# Nanobody variants against a quercetin dioxygenase-like cupin

A proline on a loop near the target's C-terminus was the most distinctive residue of this site. Around it lay another proline-rich loop, a largely nonpolar helical patch and a strand bearing a pair of arginines. The target was a quercetin dioxygenase-like cupin family protein from Actinomycetes, possibly a single domain of it, and the binder was a nanobody. Every structure and every effect on binding here was a computational call from a predicted interface, and nothing was measured.

Target sequence: MDTTVITNATADAFAMPNTRAVPVATGADTGDGWEALELTLQPGAASPPHTLSADKVFYLADGVLEVEVDGATHTLGAGDVARIPAGIVHRYRNASDASARLLVLVTGATQVSFLRGMGRLGQAGQPEPGAVAEHAAAHGVRIMTPAG

Starting nanobody: EVQLVESGGGLVQPGGSLRLSCAASGFTFSQGSIAWFRQAPGKEREGVSGIYLFYGVTYYADSVKGRFTISSDNAKNTVYLQMNSLRPEDTAVYYCARDVYQRSNPWDPSYYDYWGKGTLVTVSS

The two are predicted to dock like this:
């Protein structure tokens, strides 16, 4: 793994709905061991409930973020951490009126490519039914349906 | 300005079918969620079904699973509720609503920022 410095001017950023993503380390950098991204979430940015086949850590650098883990809702402020093991259902939401910035670490080498694909799906407008689920499944992500 | 307009309500016999429409304007349709709520006389407004627009994820109250189907048509900025095998208990005013922030409890009406005026569905012999 080569030494490098990434600044705002040199970041390889990409967009998802209401979210700017910056890959910090990809599988190629780490020998497929782990990945890291910085996400900047605009007000209203949210995920559905989902699981990964990988372990995930959130570190909230700025703002406020609601995180639901295994049915329990937590409000994170700057400096707070959520650790989410593989298979655990979670969701996140920026319910505030300001942006939130977080660092996401994951095991394996699937999540940078997963999020890039989510960005591409968003560029085409609203994706066809099933397209998001197929893309998610190909990257070890399962999207859950809210209980009735 | 955000506007939600329901249509398609009416009188139908038990076992019949009806298709409700929620025509939306004034916002980016690819974000947020749209849900159907209903309110029967003397009862609290309750959630029926909803859709997270970008993710295409649909969900249903247990009382309507297998009978109702929610869908969207992005080109028309419209959400549909297909109601099959209707029962007298489905009689209500049906409202569509939008939650821009996709809050944690999709069944809680207080989390929805914008509401239509409703369309009456009566299921009776």
């Amino acid at each position: 793994m080569d030494t490098t410095v990434i600044t705002n001017a040199t970041a390889d950023a990409f967009a998802m709905p209401n979210t700017r993503a910056v890959p910090v380390a990809t599988g190629a950098d780490t020998g497929d061991g782990w990945e890291a991204l910085e996400l900047t979430l605009q007000p209203g940015a949210a995920s559905p409930p989902h699981t990964l086949s990988a372990d995930k850590v959130f570190y909230l650098a700025d703002g406020v973020l609601e995180v639901e883990v295994d049915g329990a809702t937590h409000t994170l402020g700057a400096g707070d951490v959520a650790r989410i093991p593989a298979g655990i259902v979670h969701r996140y939401r920026n319910a505030s009126d300001a942006s939130a910035r977080l660092l996401v670490l994951v095991t394996g080498a699937t999540q940078v490519s997963f999020l890039r694909g989510m960005g591409r799906l968003g560029q085409a407008g609203q994706p066809e039914p099933g397209a998001v689920a197929e893309h998610a499944a190909a990257h070890g992500v399962r999207i859950m349906t809210p209980a009735g | 300005e955000v506007q939600l307009v329901e249509s398609g309500g009416g009188l139908v016999q038990p076992g019949g079918s009806l298709r409700l429409s929620c025509a939306a304007s004034g916002f980016t349709f690819s974000q947020g969620s749209i849900a159907w709520f209903r309110q029967a006389p003397g009862k609290e407004r309750e959630g029926v079904s909803g859709i997270y627009l970008f993710y295409g994820v649909t969900y249903y109250a247990d009382s309507v699973k297998g009978r109702f189907t929610i869908s969207s048509d992005n080109a028309k900025n419209t959400v549909y509720l297909q109601m099959n095998s209707l029962r007298p208990e489905d009689t209500a005013v049906y409202y569509c609503a939008r939650d821009v922030y996709q809050r944690s409890n999709p069944w809680d009406p207080s989390y929805y920022d914008y509401w239509g005026k409703g369309t009456l569905v009566t299921v009776s012999s």

Residues were numbered sequentially along each chain, without an antibody numbering scheme. In the starting model, the binder's CDR2 reached the target's helical patch and both loops, while CDR3 ran past the arginines and the C-terminal tail. Each variant was compared with the parent, meaning the best design up to that point.

## 1. S104T

The S104T swap seemed to hurt predicted binding. In the parent, Ser104 of CDR3 only grazed the target's Glu68 and Arg93, both on strands. Threonine kept the hydroxyl and added a methyl branch, but the variant could not be placed on the target with confidence. The branch may have crowded the loop or changed its backbone preference, though such faint contacts did not explain the result. The starting design remained the parent.

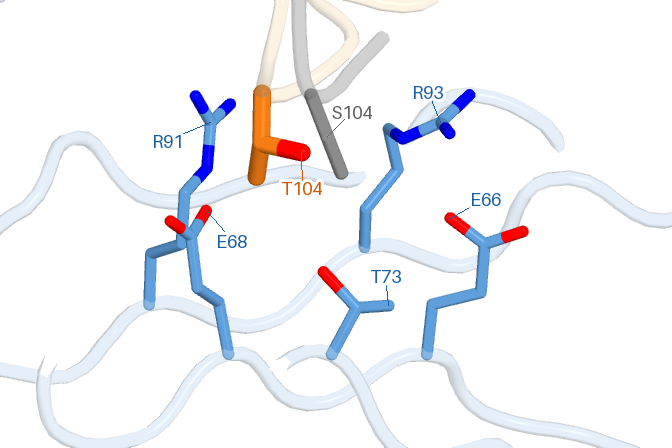
S104T laid onto the parent's pose near the target's Glu68, Arg91 and Arg93, with the old side chain gray, the new one orange and target residues blue. These views use one predicted model apiece and draw its polar contacts as dashes; only those that persist from model to model count as bonds in the text.

## 2. Y101W and Q102E

The CDR3 pair Y101W and Q102E tended to worsen modelled binding. The binder's Tyr101 had rested on the target's Gly44, while its Gln102 lay against Ala46 and made backbone hydrogen bonds to Arg91 and Arg93.

A glutamate near those arginines looked reasonable on charge alone, yet no reliable pose emerged. The larger tryptophan ring could have been hard to fit, or the new carboxylate could have been costly to bury against the alanine. Neither swap could be blamed individually, and both were dropped.

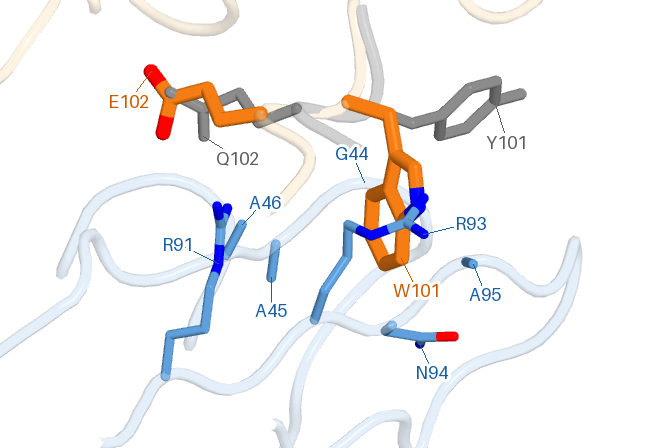
Y101W and Q102E laid onto the parent's pose, beside the target's Gly44, Ala46, Arg91 and Arg93.

## 3. F54L

With F54L, predicted affinity was lowered relative to the parent. Phe54 in CDR2 had pressed against the target's Pro17 and Pro127 and the helical residues Met118 and Gly122. Leucine was also hydrophobic, but its variant had no dependable placement. A glycine leaves the helix backbone exposed for a flat ring to lie on, and a smaller, branched side chain probably covered that surface less well. Phenylalanine stayed.

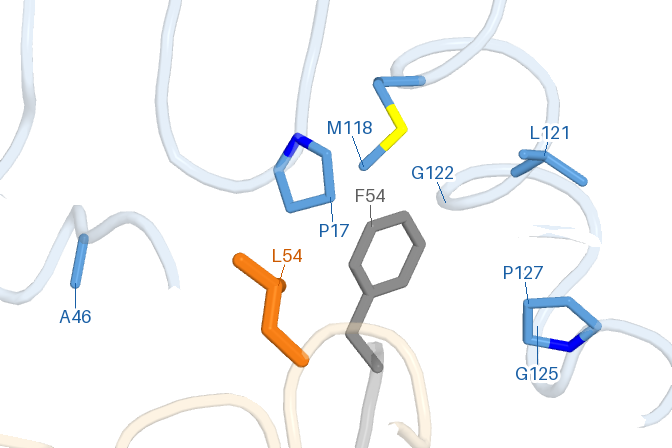
F54L with the target's Pro17, Met118, Leu121, Gly122 and Pro127.

## 4. L53M

When the binder carried L53M, its expected affinity fell. Leu53 in CDR2 had met the target through a backbone hydrogen bond to Gln126. Methionine could in principle have made the same bond, but the model was unsure how this variant docked. The contacts offered no explanation, although leucine may have helped shape the loop that presented the neighbouring aromatic residues. The parent was unchanged.

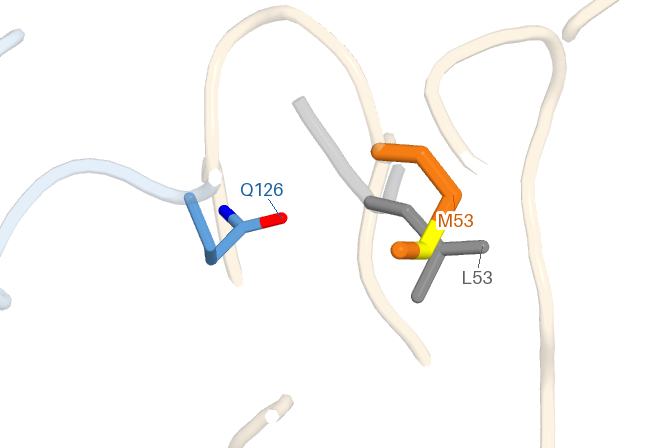
L53M near the target's Gln126.

## 5. R103L

The R103L swap appeared to help predicted binding. Arg103 in CDR3 had been in marginal contact with the target's Arg91 and Arg93. Leucine brushed the same residues, and Pro49 as well.

The clearer changes came elsewhere. The binder's Tyr55 gained packing on the target's Val132, Tyr101 settled against Arg93, and framework residue Asp62 formed a backbone-to-backbone hydrogen bond with Gly148. The binder's Gln102 lost its backbone bond to Arg93. Removing a positive charge near the arginines might have contributed, but the spread of changes suggested a small resettling of the whole interface. This variant became the parent.

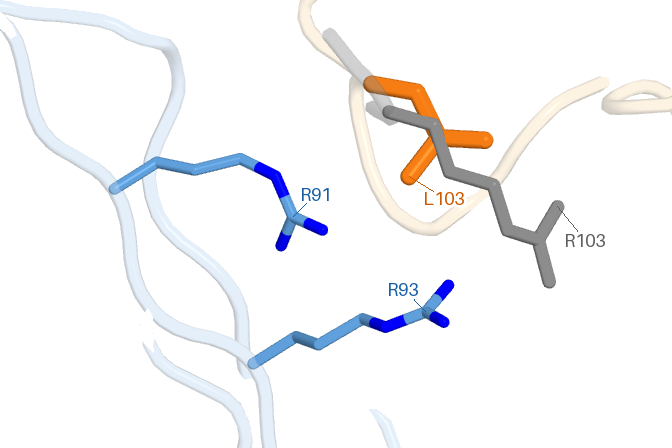
R103L beside the target's Arg91 and Arg93, with the old binder laid onto the new pose.

## 6. Q102M

Next came Q102M, which improved binding in the prediction. In the current parent, Gln102 only skimmed the target's Ser47, Pro48 and Arg91. Methionine lay firmly along Ala46, Ser47 and Pro48 and made a backbone hydrogen bond to Arg91. Nearby in CDR3, Val100 came to rest on the target's Gly44, and Tyr101 gained its own backbone bond to Arg91.

A flexible, nonpolar side chain probably suited this alanine and proline surface better than an amide did. That reading also fitted the earlier variant with glutamate here, although it had carried another swap. Met102 was carried forward.

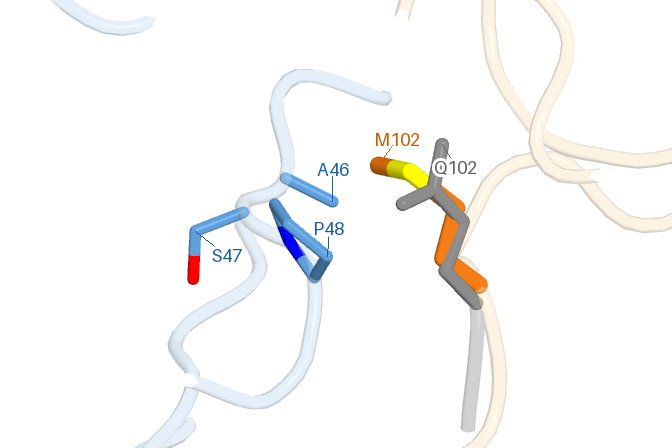
Q102M alongside the target's Ala46, Ser47 and Pro48.

## 7. N105D

With N105D, computed affinity was neither appreciably raised nor lowered. Neither asparagine nor aspartate at this CDR3 position kept any lasting contact with the target. The two are nearly the same shape, and the added negative charge apparently had no partner to attract or repel. The parent kept Asn105.

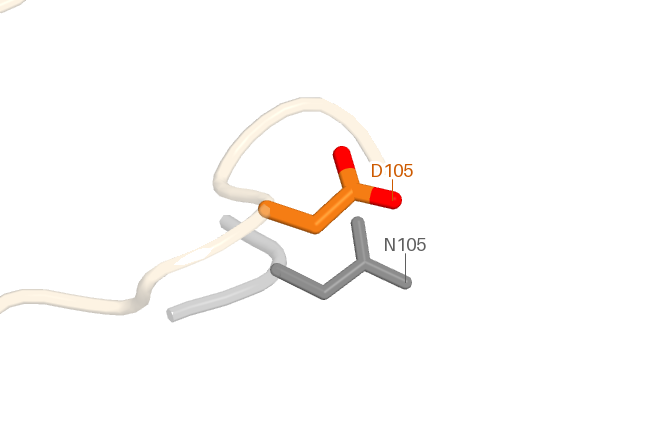
N105D, with no target residue close enough to be drawn.

## 8. P106I

Once the binder carried P106I, its predicted affinity fell sharply. Pro106 in CDR3 had packed against the target's Pro146, the proline in the C-terminal loop. The isoleucine variant gave no trustworthy pose. Proline offers a compact nonpolar ring and also restricts the backbone, so a bulky branched replacement may have spoiled both the local fit and the turn leading into the binder's Trp107. The swap was discarded.

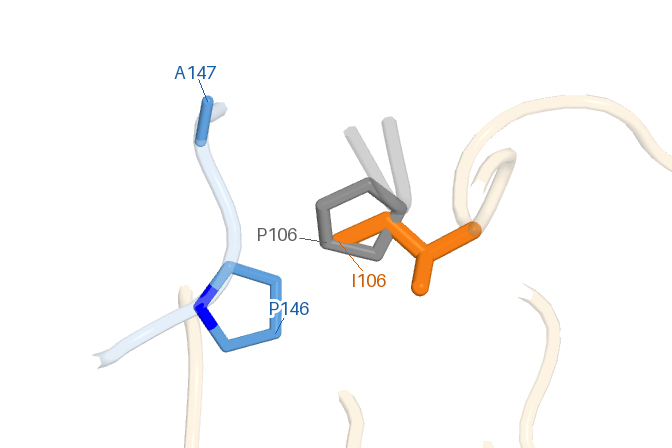
P106I next to the target's Pro146 and Ala147.

## 9. V100L and L103R

Together, V100L and L103R seemed to help modelled binding. The binder's Val100 had sat on the target's Gly44, whereas Leu100 made no persistent contact. Leu103 had just reached the target's Arg93, and the restored Arg103 put a positive charge close to both Arg91 and Arg93. In CDR2, Val57 gained packing on the target's Thr145. Hydrogen bonds were lost from the binder's Asp62 to Gly148, from Tyr101 to Arg91 and from Ser104 to Glu68.

These contacts did not account for the improvement. Leu100 might have supported the shape of CDR3, but neither swap was tested alone on this parent. The return of arginine also argued against reading the earlier R103L gain as a simple rule about repulsion, since the preference at position 103 may have depended on its neighbours. The double variant became the parent.

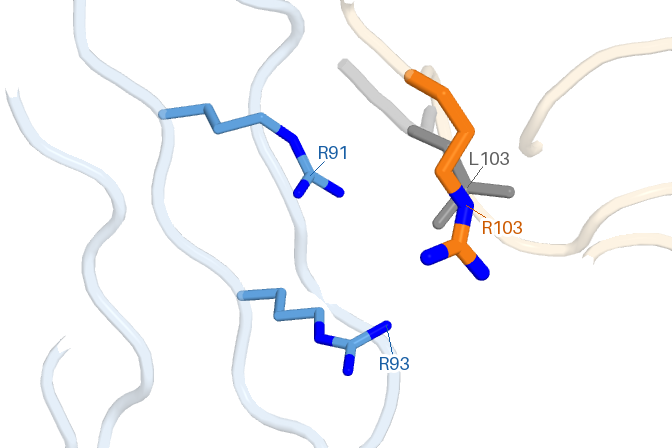
L103R near the target's Arg91 and Arg93.

## 10. F54E

The F54E swap greatly worsened predicted binding. The parent's Phe54 lay across the target's Met118, Leu121 and Gly122, and with glutamate the model found no convincing arrangement of the complex. This helical patch had no positive side chain to compensate a buried carboxylate. Losing the ring and adding a charge plausibly explained why the setback was larger than leucine's had been on an earlier parent. Phe54 was retained.

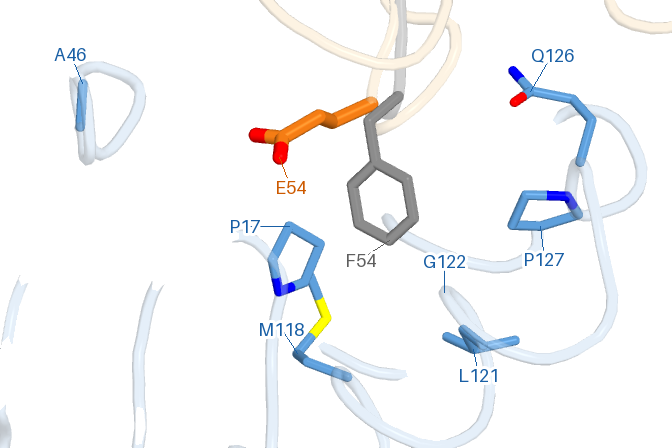
F54E laid onto the parent's pose, facing the target's Met118, Leu121 and Gly122.

## 11. Y52V and P106V

With Y52V and P106V, expected affinity dropped far below the parent's. Tyr52 in CDR2 had spanned the target's Pro48, Pro49 and Pro146, and the binder's Pro106 had also leaned on Pro146. The variant's position on the target was left uncertain.

Aromatic faces pack well against proline rings, and valine was probably too short to bridge these loops. However, replacing Pro106 alone had already been very damaging in the predictions, so the cost of Y52V could not be separated out. Neither swap was kept.

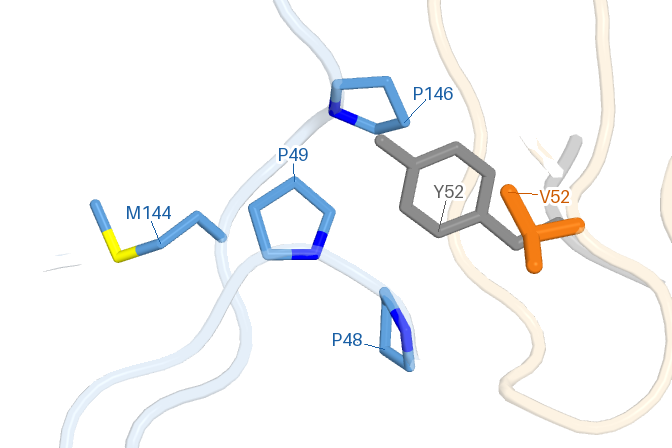
Y52V among the target's Pro48, Pro49 and Pro146.

## 12. P106T

When the binder carried P106T, its computed affinity fell steeply. Here a pose was available, and it showed threonine hardly reaching the target's Pro146, where proline had packed. The binder's Val57 lost contact with Thr145 and its Tyr101 with Ala46, while Tyr52 gained packing on Ile143. Changes this widespread suggested that Pro106 helped set how the binder sat, beyond supplying a contact of its own. The parent stood.

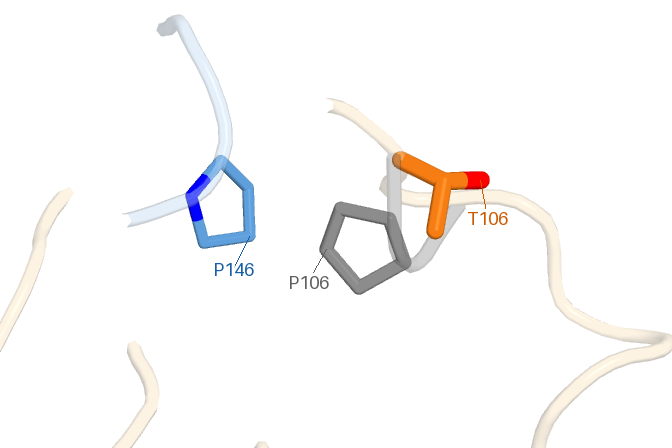
P106T opposite the target's Pro146.

## 13. F54Y

The F54Y swap seemed to do little to predicted binding. Tyrosine kept the CDR2 ring on the target's Met118 and Gly122, traded contact with Leu121 for Pro17, and added a hydrogen bond to the backbone of Met118. That bond brought no clear benefit, perhaps because it only repaid the cost of taking the hydroxyl out of water. Set beside the leucine and glutamate variants, this pointed to the aromatic ring as the feature that mattered. The parent kept phenylalanine.

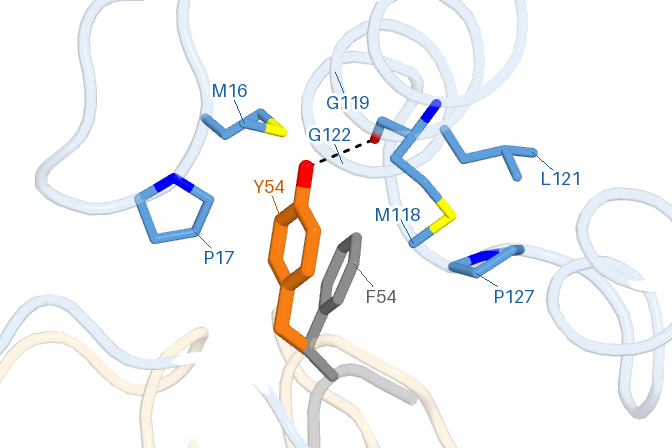
F54Y with the target's Pro17, Met118, Leu121 and Gly122.

## 14. Y101E and P106A

The combination of Y101E and P106A worsened modelled binding. Glu101 preserved the tyrosine's packing on the target's Ala46 and Arg93 and added a salt bridge with Arg93. Ala106, however, made only glancing contact with Pro146.

The binder's Tyr52 moved off the target's Pro49 and Pro146, gaining Ile143 and a hydrogen bond to the backbone of Met144. Phe54 picked up Met16, and Gln31 in CDR1 lost its bond to the backbone of Gly44. Given the other results at position 106, losing proline was a likely cause, but the pairing left glutamate's own effect unknown. Both swaps were dropped.

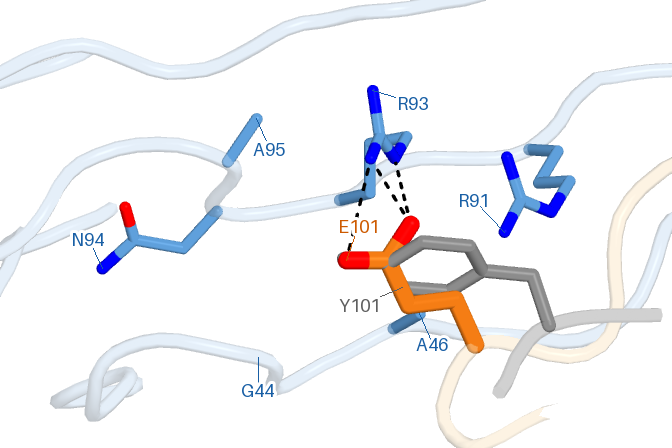
Y101E near the target's Gly44, Ala46, Arg91 and Arg93.

## 15. Y101K

With Y101K, predicted affinity was lowered by a wide margin. Lysine still lay against the target's Arg93 but gave up the tyrosine's contact with Ala46. The binder's Tyr55 also lost its packing on Ile143. Meanwhile, the binder's Arg103 packed on Arg93 and exchanged its like-charge approach to Arg91 for a backbone hydrogen bond, and Asp62 regained its backbone bond to Gly148.

Those gains did not rescue the variant. A neutral ring can lie against arginine without repulsion, whereas lysine probably covered less surface and added positive charge to an already positive patch. Tyr101 stayed.

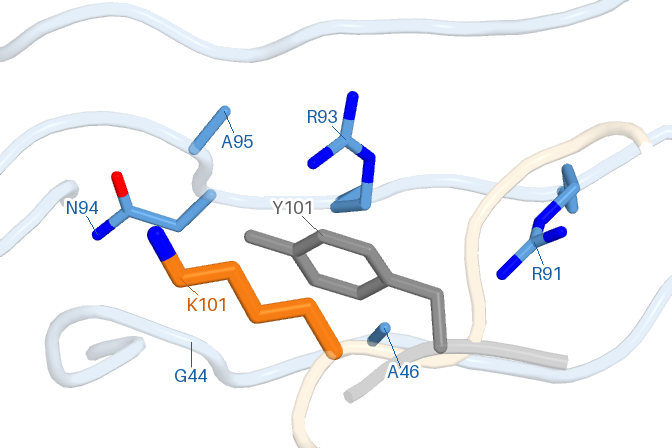
Y101K beside the target's Ala46, Arg91 and Arg93.

## The resulting design

The best design overall was variant 9. It differed from the start by V100L and Q102M, since position 103 had returned to arginine. Its predicted binding was far better than the starting design's, and its interface was modelled with confidence.

Final nanobody: EVQLVESGGGLVQPGGSLRLSCAASGFTFSQGSIAWFRQAPGKEREGVSGIYLFYGVTYYADSVKGRFTISSDNAKNTVYLQMNSLRPEDTAVYYCARDLYMRSNPWDPSYYDYWGKGTLVTVSS

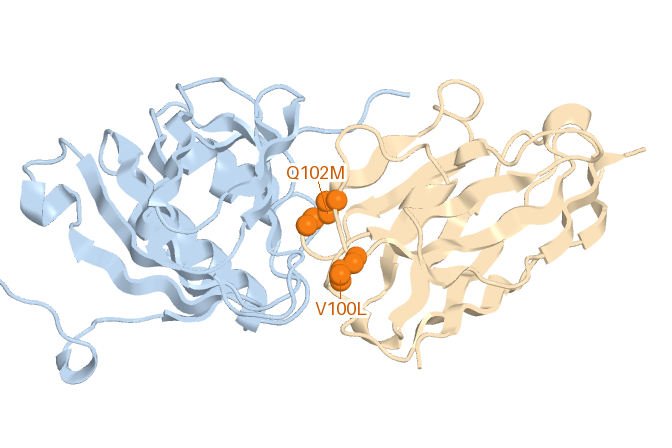
The whole final complex, with the target pale blue, the binder pale orange and the side chains that differ from the start as orange spheres.

## What this target wanted from a binder

The predictions favored aromatic and nonpolar packing. At binder position 54 they favored a ring, phenylalanine or tyrosine, on the target's helix around Met118 and Gly122. They favored proline at 106 against the target's Pro146, and methionine at 102 along Ala46, Ser47 and Pro48. Tyr101, resting on the target's Ala46 and Arg93, was not bettered by any variant that replaced it.

The binder's Tyr52 bridged the target's prolines but was never changed alone. Tyr55, Val57, Tyr59 and Trp107 also carried the modelled interface and went untested. Leu100 was favored only in combination with Arg103, the preference at 103 appeared to depend on context, and position 105 tolerated aspartate.

The predictions argued most strongly against a negative charge at 54, lysine at 101 and branched replacements for Pro106. Even the conservative swaps F54L, L53M and S104T fared worse on the starting design. An added hydrogen bond or salt bridge was no assurance of better predicted binding, and keeping the packing on the target's prolines and helix appeared to matter more.